The target is a bacterial WYL domain-containing protein.

Target sequence: MSFNEARQYVGMECTVAWRDRRGDVQERKLFISDVSFVPLYGICLITDYMEIRLDRVVSIRTADEMAQPTAA

Starting minibinder sequence: PSREELLRELVERGLRYAEENGVKLMPRKMLRLPRSIFDEVARRYGVDPDEDEELQYEFNELMKEIAKARAAQ

Modelled complex:
């Protein structure tokens, strides 16, 4: 996911799906407060509970997008 | 070493960091504890934060509860 695409979600509570280090997809509902650089980790989604590496993000879905799911 | 002890130490380091740097704890904002500090503590307990992403979530959950308690004072 690109920096510009990710920034569109700043200020929103979204369901974020990402790949962990093992390659398994994790999913959580998180409030996205920023997209910024984290030393040693690169550009990350900054949320209310965790920092997620942007290069590991699979999808970001708002409440509206969750109501109308599409095939992954 | 227990996960409870690890989380207790992380919270103590988070509170110390906030005090030393003049960072106010806020219920809706994650404390940006430097990752080098977070990772150092986790590794001492045998935890790799990149493999155990729940640790950061649990730490911030506790920090938010502390921030809520302080805001109510």
């Amino acid at each position: 996911m690109s920096f510009n695409e990710a920034r569109q979600y700043v200020g929103m509570e979204c369901t974020v799906a990402w790949r962990d280090r093992r390659g398994d997809v994790q999913e959580r509902k998180l409030f996205i407060s920023d997209v910024s650089f984290v030393p040693l980790y690169g550009i990350c989604l900054i949320t209310d509970y965790m920092e997620i590496r942007l290069d590991r993000v699979v999808s970001i879905r708002t409440a509206d997008e969750m109501a109308q799911p599409t095939a992954a | 070493p227990s996960r409870e002890e690890l989380l207790r130490e992380l919270v103590e380091r988070g509170l110390r960091y906030a005090e030393e740097n003049g960072v106010k704890l806020m219920p809706r904002k994650m404390l940006r504890l430097p990752r080098s500090i977070f990772d150092e503590v986790a590794r001492r307990y045998g935890v790799d934060p990149d493999e155990d992403e729940e640790l950061q979530y649990e730490f911030n959950e506790l920090m938010k509860e502390i921030a809520k308690a302080r805001a109510a004072q």

Every structure and binding verdict here is a prediction from a computed model, not a measurement.

## Round 1

Q: With the starting design as the template, what does M30P+Y57F do to the binder?

A: The pair is predicted to diminish binding greatly. In the template, binder loop residue M30 lies against target D48, Y49, M50 and E51, while binder Y57, in helix 3, rests on target R28 and Y49. The variant cannot be placed reliably on the target. Proline restricts the backbone and phenylalanine lacks the hydroxyl of tyrosine, but this round cannot separate their effects.

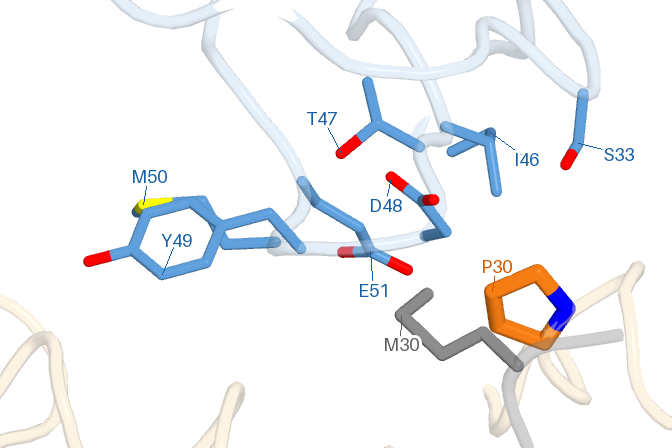
M30P near target D48, Y49, M50 and E51, with the old side chain gray, the new one orange and target residues blue. These views use one predicted model apiece and draw its polar contacts as dashes; the text goes by what most predictions agree on, which may be fewer bonds.

## Round 2

Q: How does Q56E, in helix 3 of the binder, fare?

A: The variant is a poorer predicted binder. Like the glutamine, the glutamate touches target M50 and hydrogen-bonds to the backbone of target E51, but it also brings a negative charge close to that acidic residue. Repulsion is a likely cause. Elsewhere, the salt bridge from binder D48 to target R21 disappears.

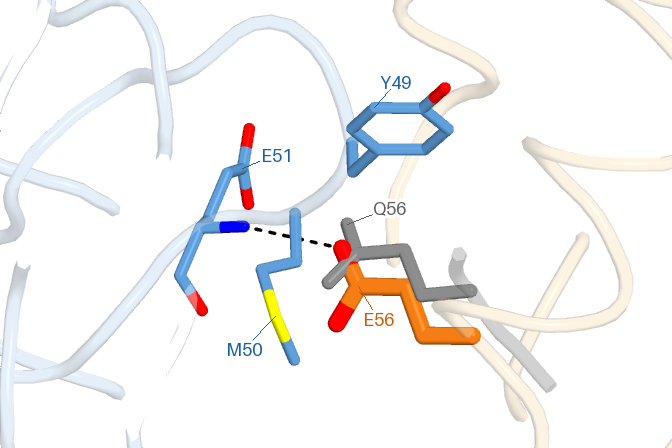
Q56E beside target Y49, M50 and E51.

## Round 3

Q: What happens when E53I puts a branched hydrophobic residue in helix 3?

A: It is predicted to be very harmful. Binder E53 hydrogen-bonds to target W18, sits against target W18 and D20, and forms a salt bridge with target R56. Isoleucine can make neither polar interaction, which may be why no dependable bound arrangement emerges.

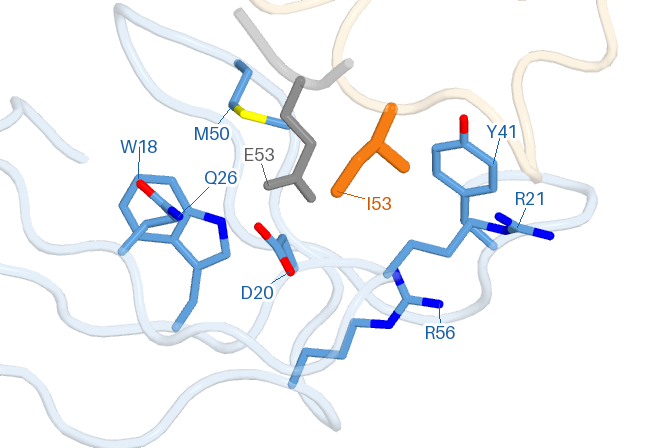
E53I among target W18, D20, M50 and R56.

## Round 4

Q: What about E53W, a large aromatic at the same position?

A: It is predicted to boost binding, and the variant becomes the template. Tryptophan gives up the glutamate's hydrogen bond and salt bridge but spreads across target W18, Q26, R28 and M50. Its broad ring system probably covers enough surface to repay that loss, as the smaller isoleucine apparently cannot. Binder D50 also gains contact with target Y41, and binder K64 gains a salt bridge with target D48.

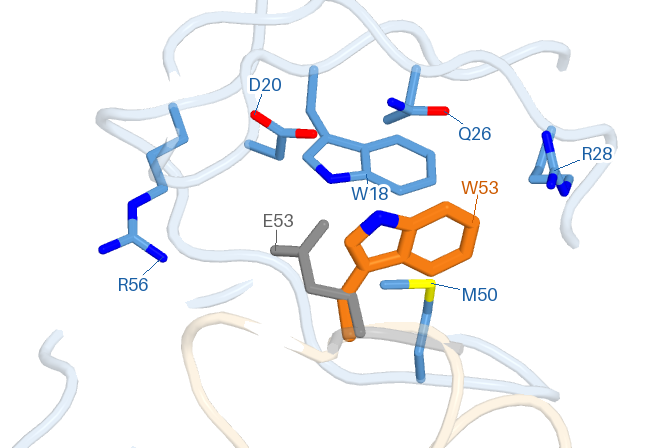
E53W with target W18, Q26, R28, M50 and R56.

## Round 5

Q: How does E51D+W53E compare with the new template?

A: It is far inferior by the score, and its position on the target is uncertain. Binder E51, in a loop, only grazes target R21 and R22, whereas W53E removes the ring that covers target W18, Q26, R28 and M50. That reversal probably contributes, but the starting design docks with E53, so the shorter side chain at binder position 51 may matter too.

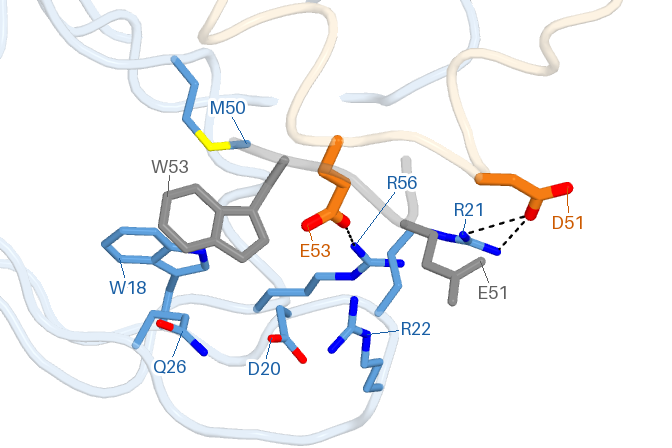
E51D+W53E near target W18, R21, R22, Q26 and M50.

## Round 6

Q: What follows from K24E, a charge reversal in a binder loop?

A: The result is a much poorer predicted binder, with no trustworthy placement on the target. Binder K24 has no lasting contact with the target in the template, so the contacts do not explain this.

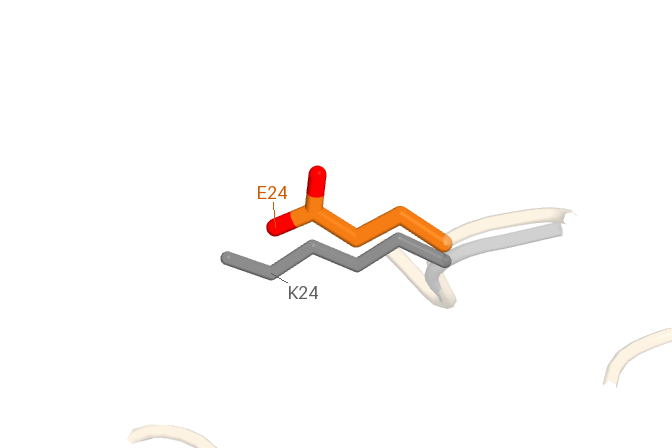
K24E laid onto the template's pose, with no target residue close enough to draw.

## Round 7

Q: What does the loop pair K24E+L33M do?

A: It is predicted to be helpful, and both mutations join E53W in the template. Neither position touches the target consistently, before or after. Since K24E alone fares badly, L33M makes the difference between these two variants, perhaps through the binder's own conformation. The contacts offer no explanation, and L33M is not tested by itself.

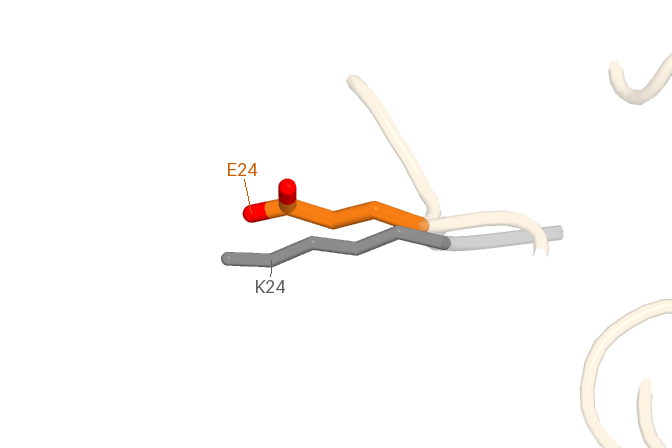
K24E in close-up, with no target residue near enough to show.

## Round 8

Q: What if D39I+E61V swaps two binder acids for hydrophobic residues?

A: The variant is inferior by the score. In helix 2, binder I39 still touches target Y41 but lacks the aspartate's hydrogen bond to it. In helix 3, binder V61 keeps the contact with target Y49.

Nearby, binder R35 gains a hydrogen bond to target Y41, and binder Y57 leaves target R28. Binder K64 trades its salt bridge with target D48 for packing and a backbone hydrogen bond. The losses seem to outweigh the gains, though neither mutation can be singled out.

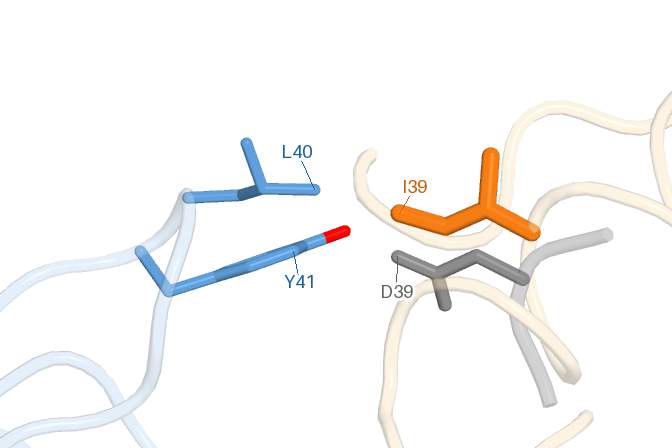
D39I next to target L40 and Y41.

## Round 9

Q: How does the binder respond to the loop mutation D48N?

A: The change is predicted to diminish binding sharply, and no reliable complex is modelled. Binder D48 forms a salt bridge with target R21. Asparagine is nearly the same size but neutral, which suggests that the charge is what counts here.

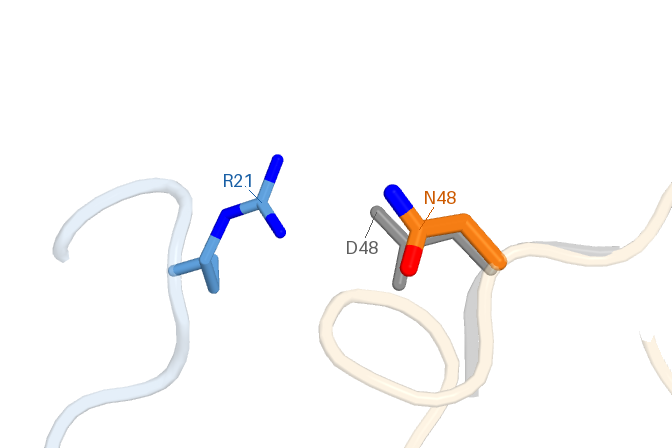
D48N laid onto the template's pose, near target R21.

## Round 10

Q: What comes of W53Y, exchanging one aromatic for another?

A: This is a far poorer predicted binder. The tyrosine still meets target W18 and M50 but loses the tryptophan's contacts with target Q26 and R28. A new contact between binder Y57 and target M50 does not compensate. The site appears to favor the size and shape of tryptophan's double ring over aromatic character alone.

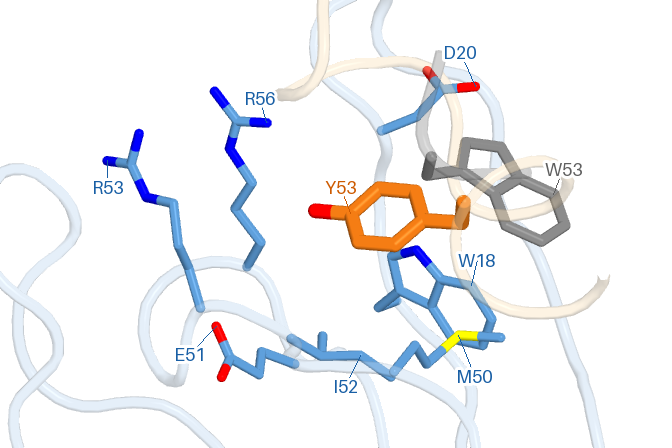
W53Y with target W18, D20, M50 and R56.

## Round 11

Q: What is the effect of R35H+E54D, in helices 2 and 3?

A: The pair is predicted to be very harmful and leaves the binding mode unresolved. Binder R35 lies along target V38 and Y41 and forms a salt bridge with target E51, while binder E54 merely brushes target R28. Histidine lacks arginine's reach and is mostly uncharged, making it the likelier cause, although the two mutations are not separated.

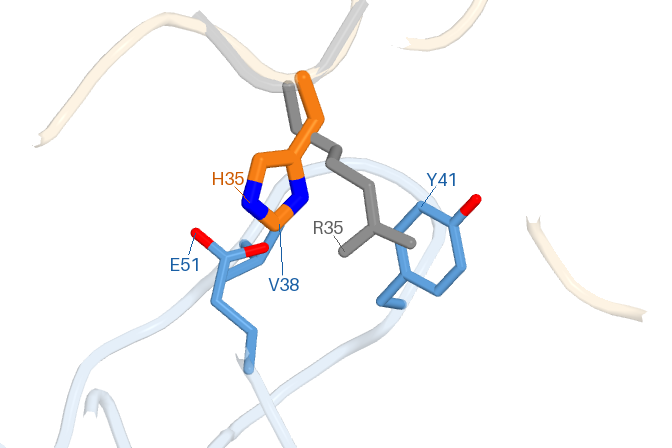
R35H overlaid on the template's pose, with target V38, Y41 and E51.

## Round 12

Q: How does R28Q+Q56I turn out?

A: By the score it is greatly inferior, with no convincing docked structure. Binder loop residue R28 only skims target F31 and D48. Binder Q56 is more involved, touching target M50 and hydrogen-bonding to both the backbone and side chain of target E51. An isoleucine side chain cannot form such bonds, a plausible cost, though R28Q may contribute.

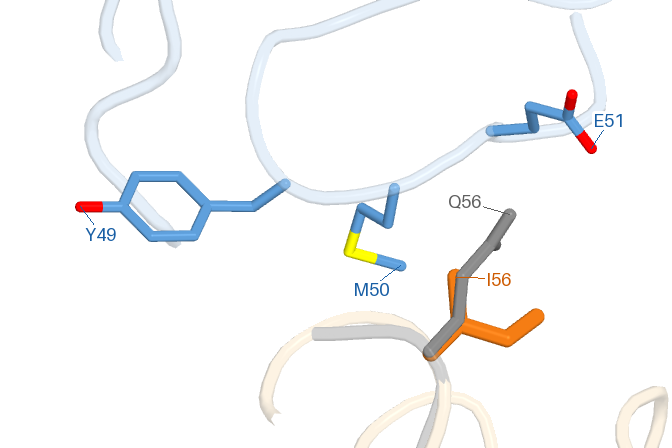
Q56I placed on the template's pose, beside target Y49, M50 and E51.

## Round 13

Q: What does M30P do by itself?

A: It is predicted to diminish binding severely. Binder M30 nestles against target D48, M50 and E51, and with proline the binder finds no well-defined position. Lost side-chain packing or a distorted loop could be responsible. On this template, M30P does the damage without Y57F, its partner in round 1.

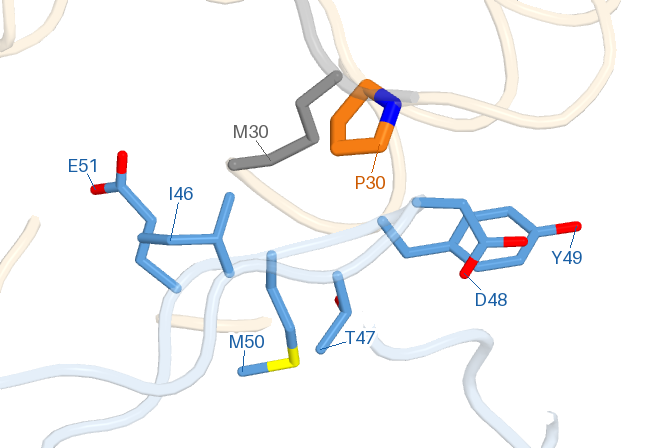
M30P laid onto the template's pose, alongside target I46 through E51.

## Round 14

Q: What happens when D39W brings a bulky ring into helix 2?

A: The variant is a much poorer predicted binder. Binder D39 both touches and hydrogen-bonds to target Y41, whereas the tryptophan keeps no stable contact with the target. A new salt bridge from binder E54 to target R28 does not offset this. Together with round 8, the result suggests that a small hydrogen-bonding side chain suits this spot.

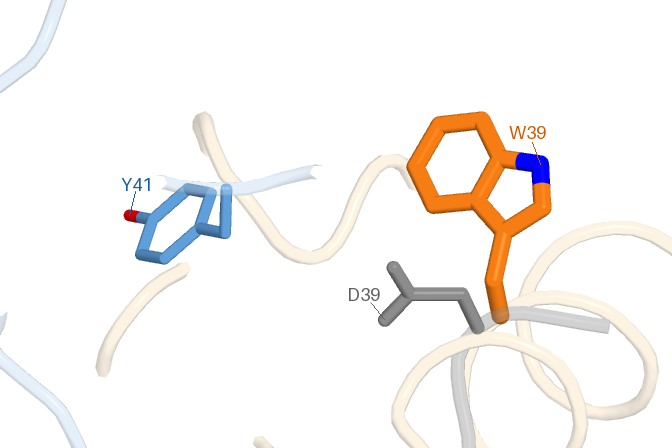
D39W with target Y41.

## Round 15

Q: How does M30S, a small polar replacement, fare?

A: It is predicted to be highly harmful, and the model cannot settle on a complex. Serine does not constrain the backbone as proline does, yet both fare badly. The shared problem is therefore probably the loss of methionine's long side chain against target D48, M50 and E51.

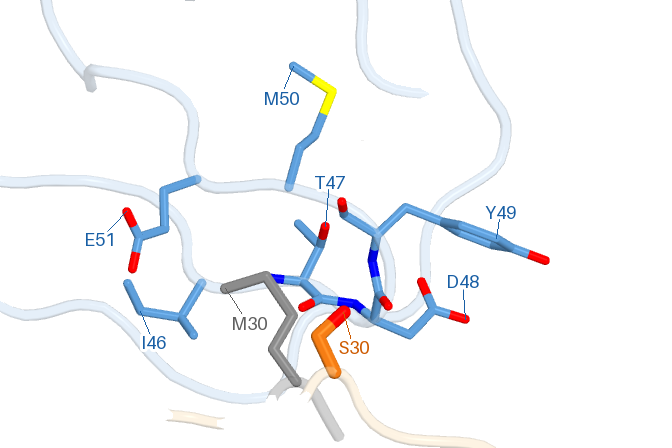
M30S overlaid on the template's pose, near target I46 through E51.

## Round 16

Q: What does R35L do in helix 2?

A: The variant is far inferior by the score. Leucine preserves the contacts with target V38 and Y41 but cannot form the salt bridge with target E51. This points to arginine's positive charge as an important part of its role, consistent with round 11.

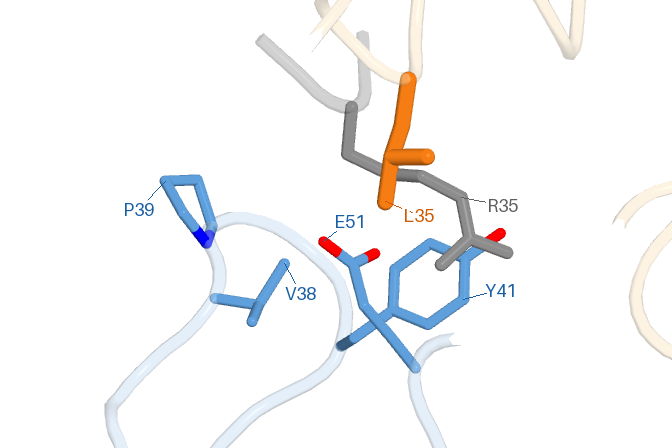
R35L among target V38, P39, Y41 and E51.

## Round 17

Q: What results from W53E+E61K, both in helix 3?

A: The pair is predicted to diminish binding. Binder E53 regains its hydrogen bond to target W18, its contact with target D20 and its salt bridge with target R56, at the expense of tryptophan's broad packing. Binder K61 touches target Y49, as the glutamate does. Binder E54 gains a salt bridge with target R28, while binder D50 loses one with target R21. Round 4 suggests that removing tryptophan is costly, but the share of E61K is unknown.

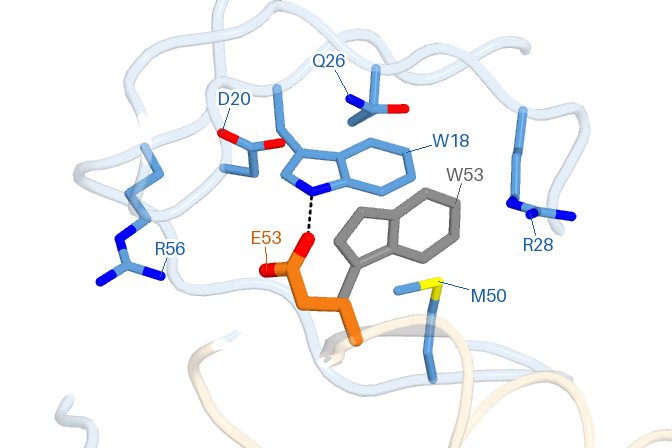
W53E with target W18, D20, Q26, R28, M50 and R56.

## The best design and what the target favors

The best design is the template from round 7, carrying K24E+L33M+E53W. It is a far better predicted binder than the starting design, and its interface is modelled with confidence.

Final sequence: PSREELLRELVERGLRYAEENGVELMPRKMLRMPRSIFDEVARRYGVDPDEDWELQYEFNELMKEIAKARAAQ

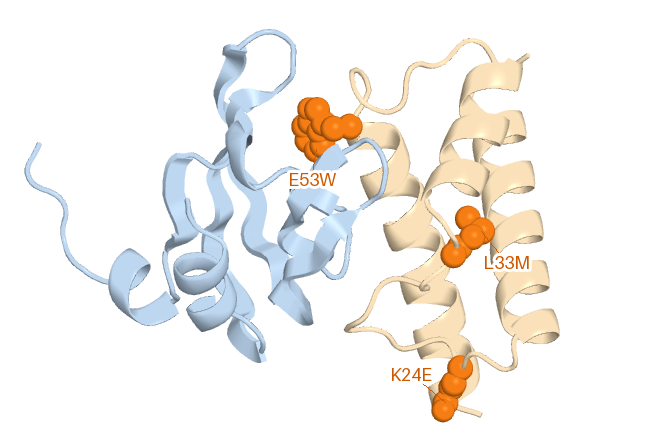
The whole final complex, with the target pale blue, the binder pale orange and the side chains of K24E+L33M+E53W as orange spheres.

The predictions favor tryptophan at binder position 53, spanning target W18, Q26, R28 and M50, and a long, flexible methionine at position 30, against target D48, M50 and E51. Around this packing they favor complementary charges: binder R35 with target E51, and binder D48 with target R21. Hydrogen-bonding side chains appear to suit binder D39, facing target Y41, and binder Q56, facing target E51.

Binder D50 pairs with target R21 and R56, and binder Y57, N60, E61 and K64 gather around target Y49, though none of these is mutated alone. Binder E24 and M33 are favored as a pair, for reasons the contacts do not reveal.

In the binder, the predictions argue against smaller side chains at 30 or 53, loss of charge at 35 or 48, an acid at 56, a bulky hydrophobic residue at 39, and K24E without L33M.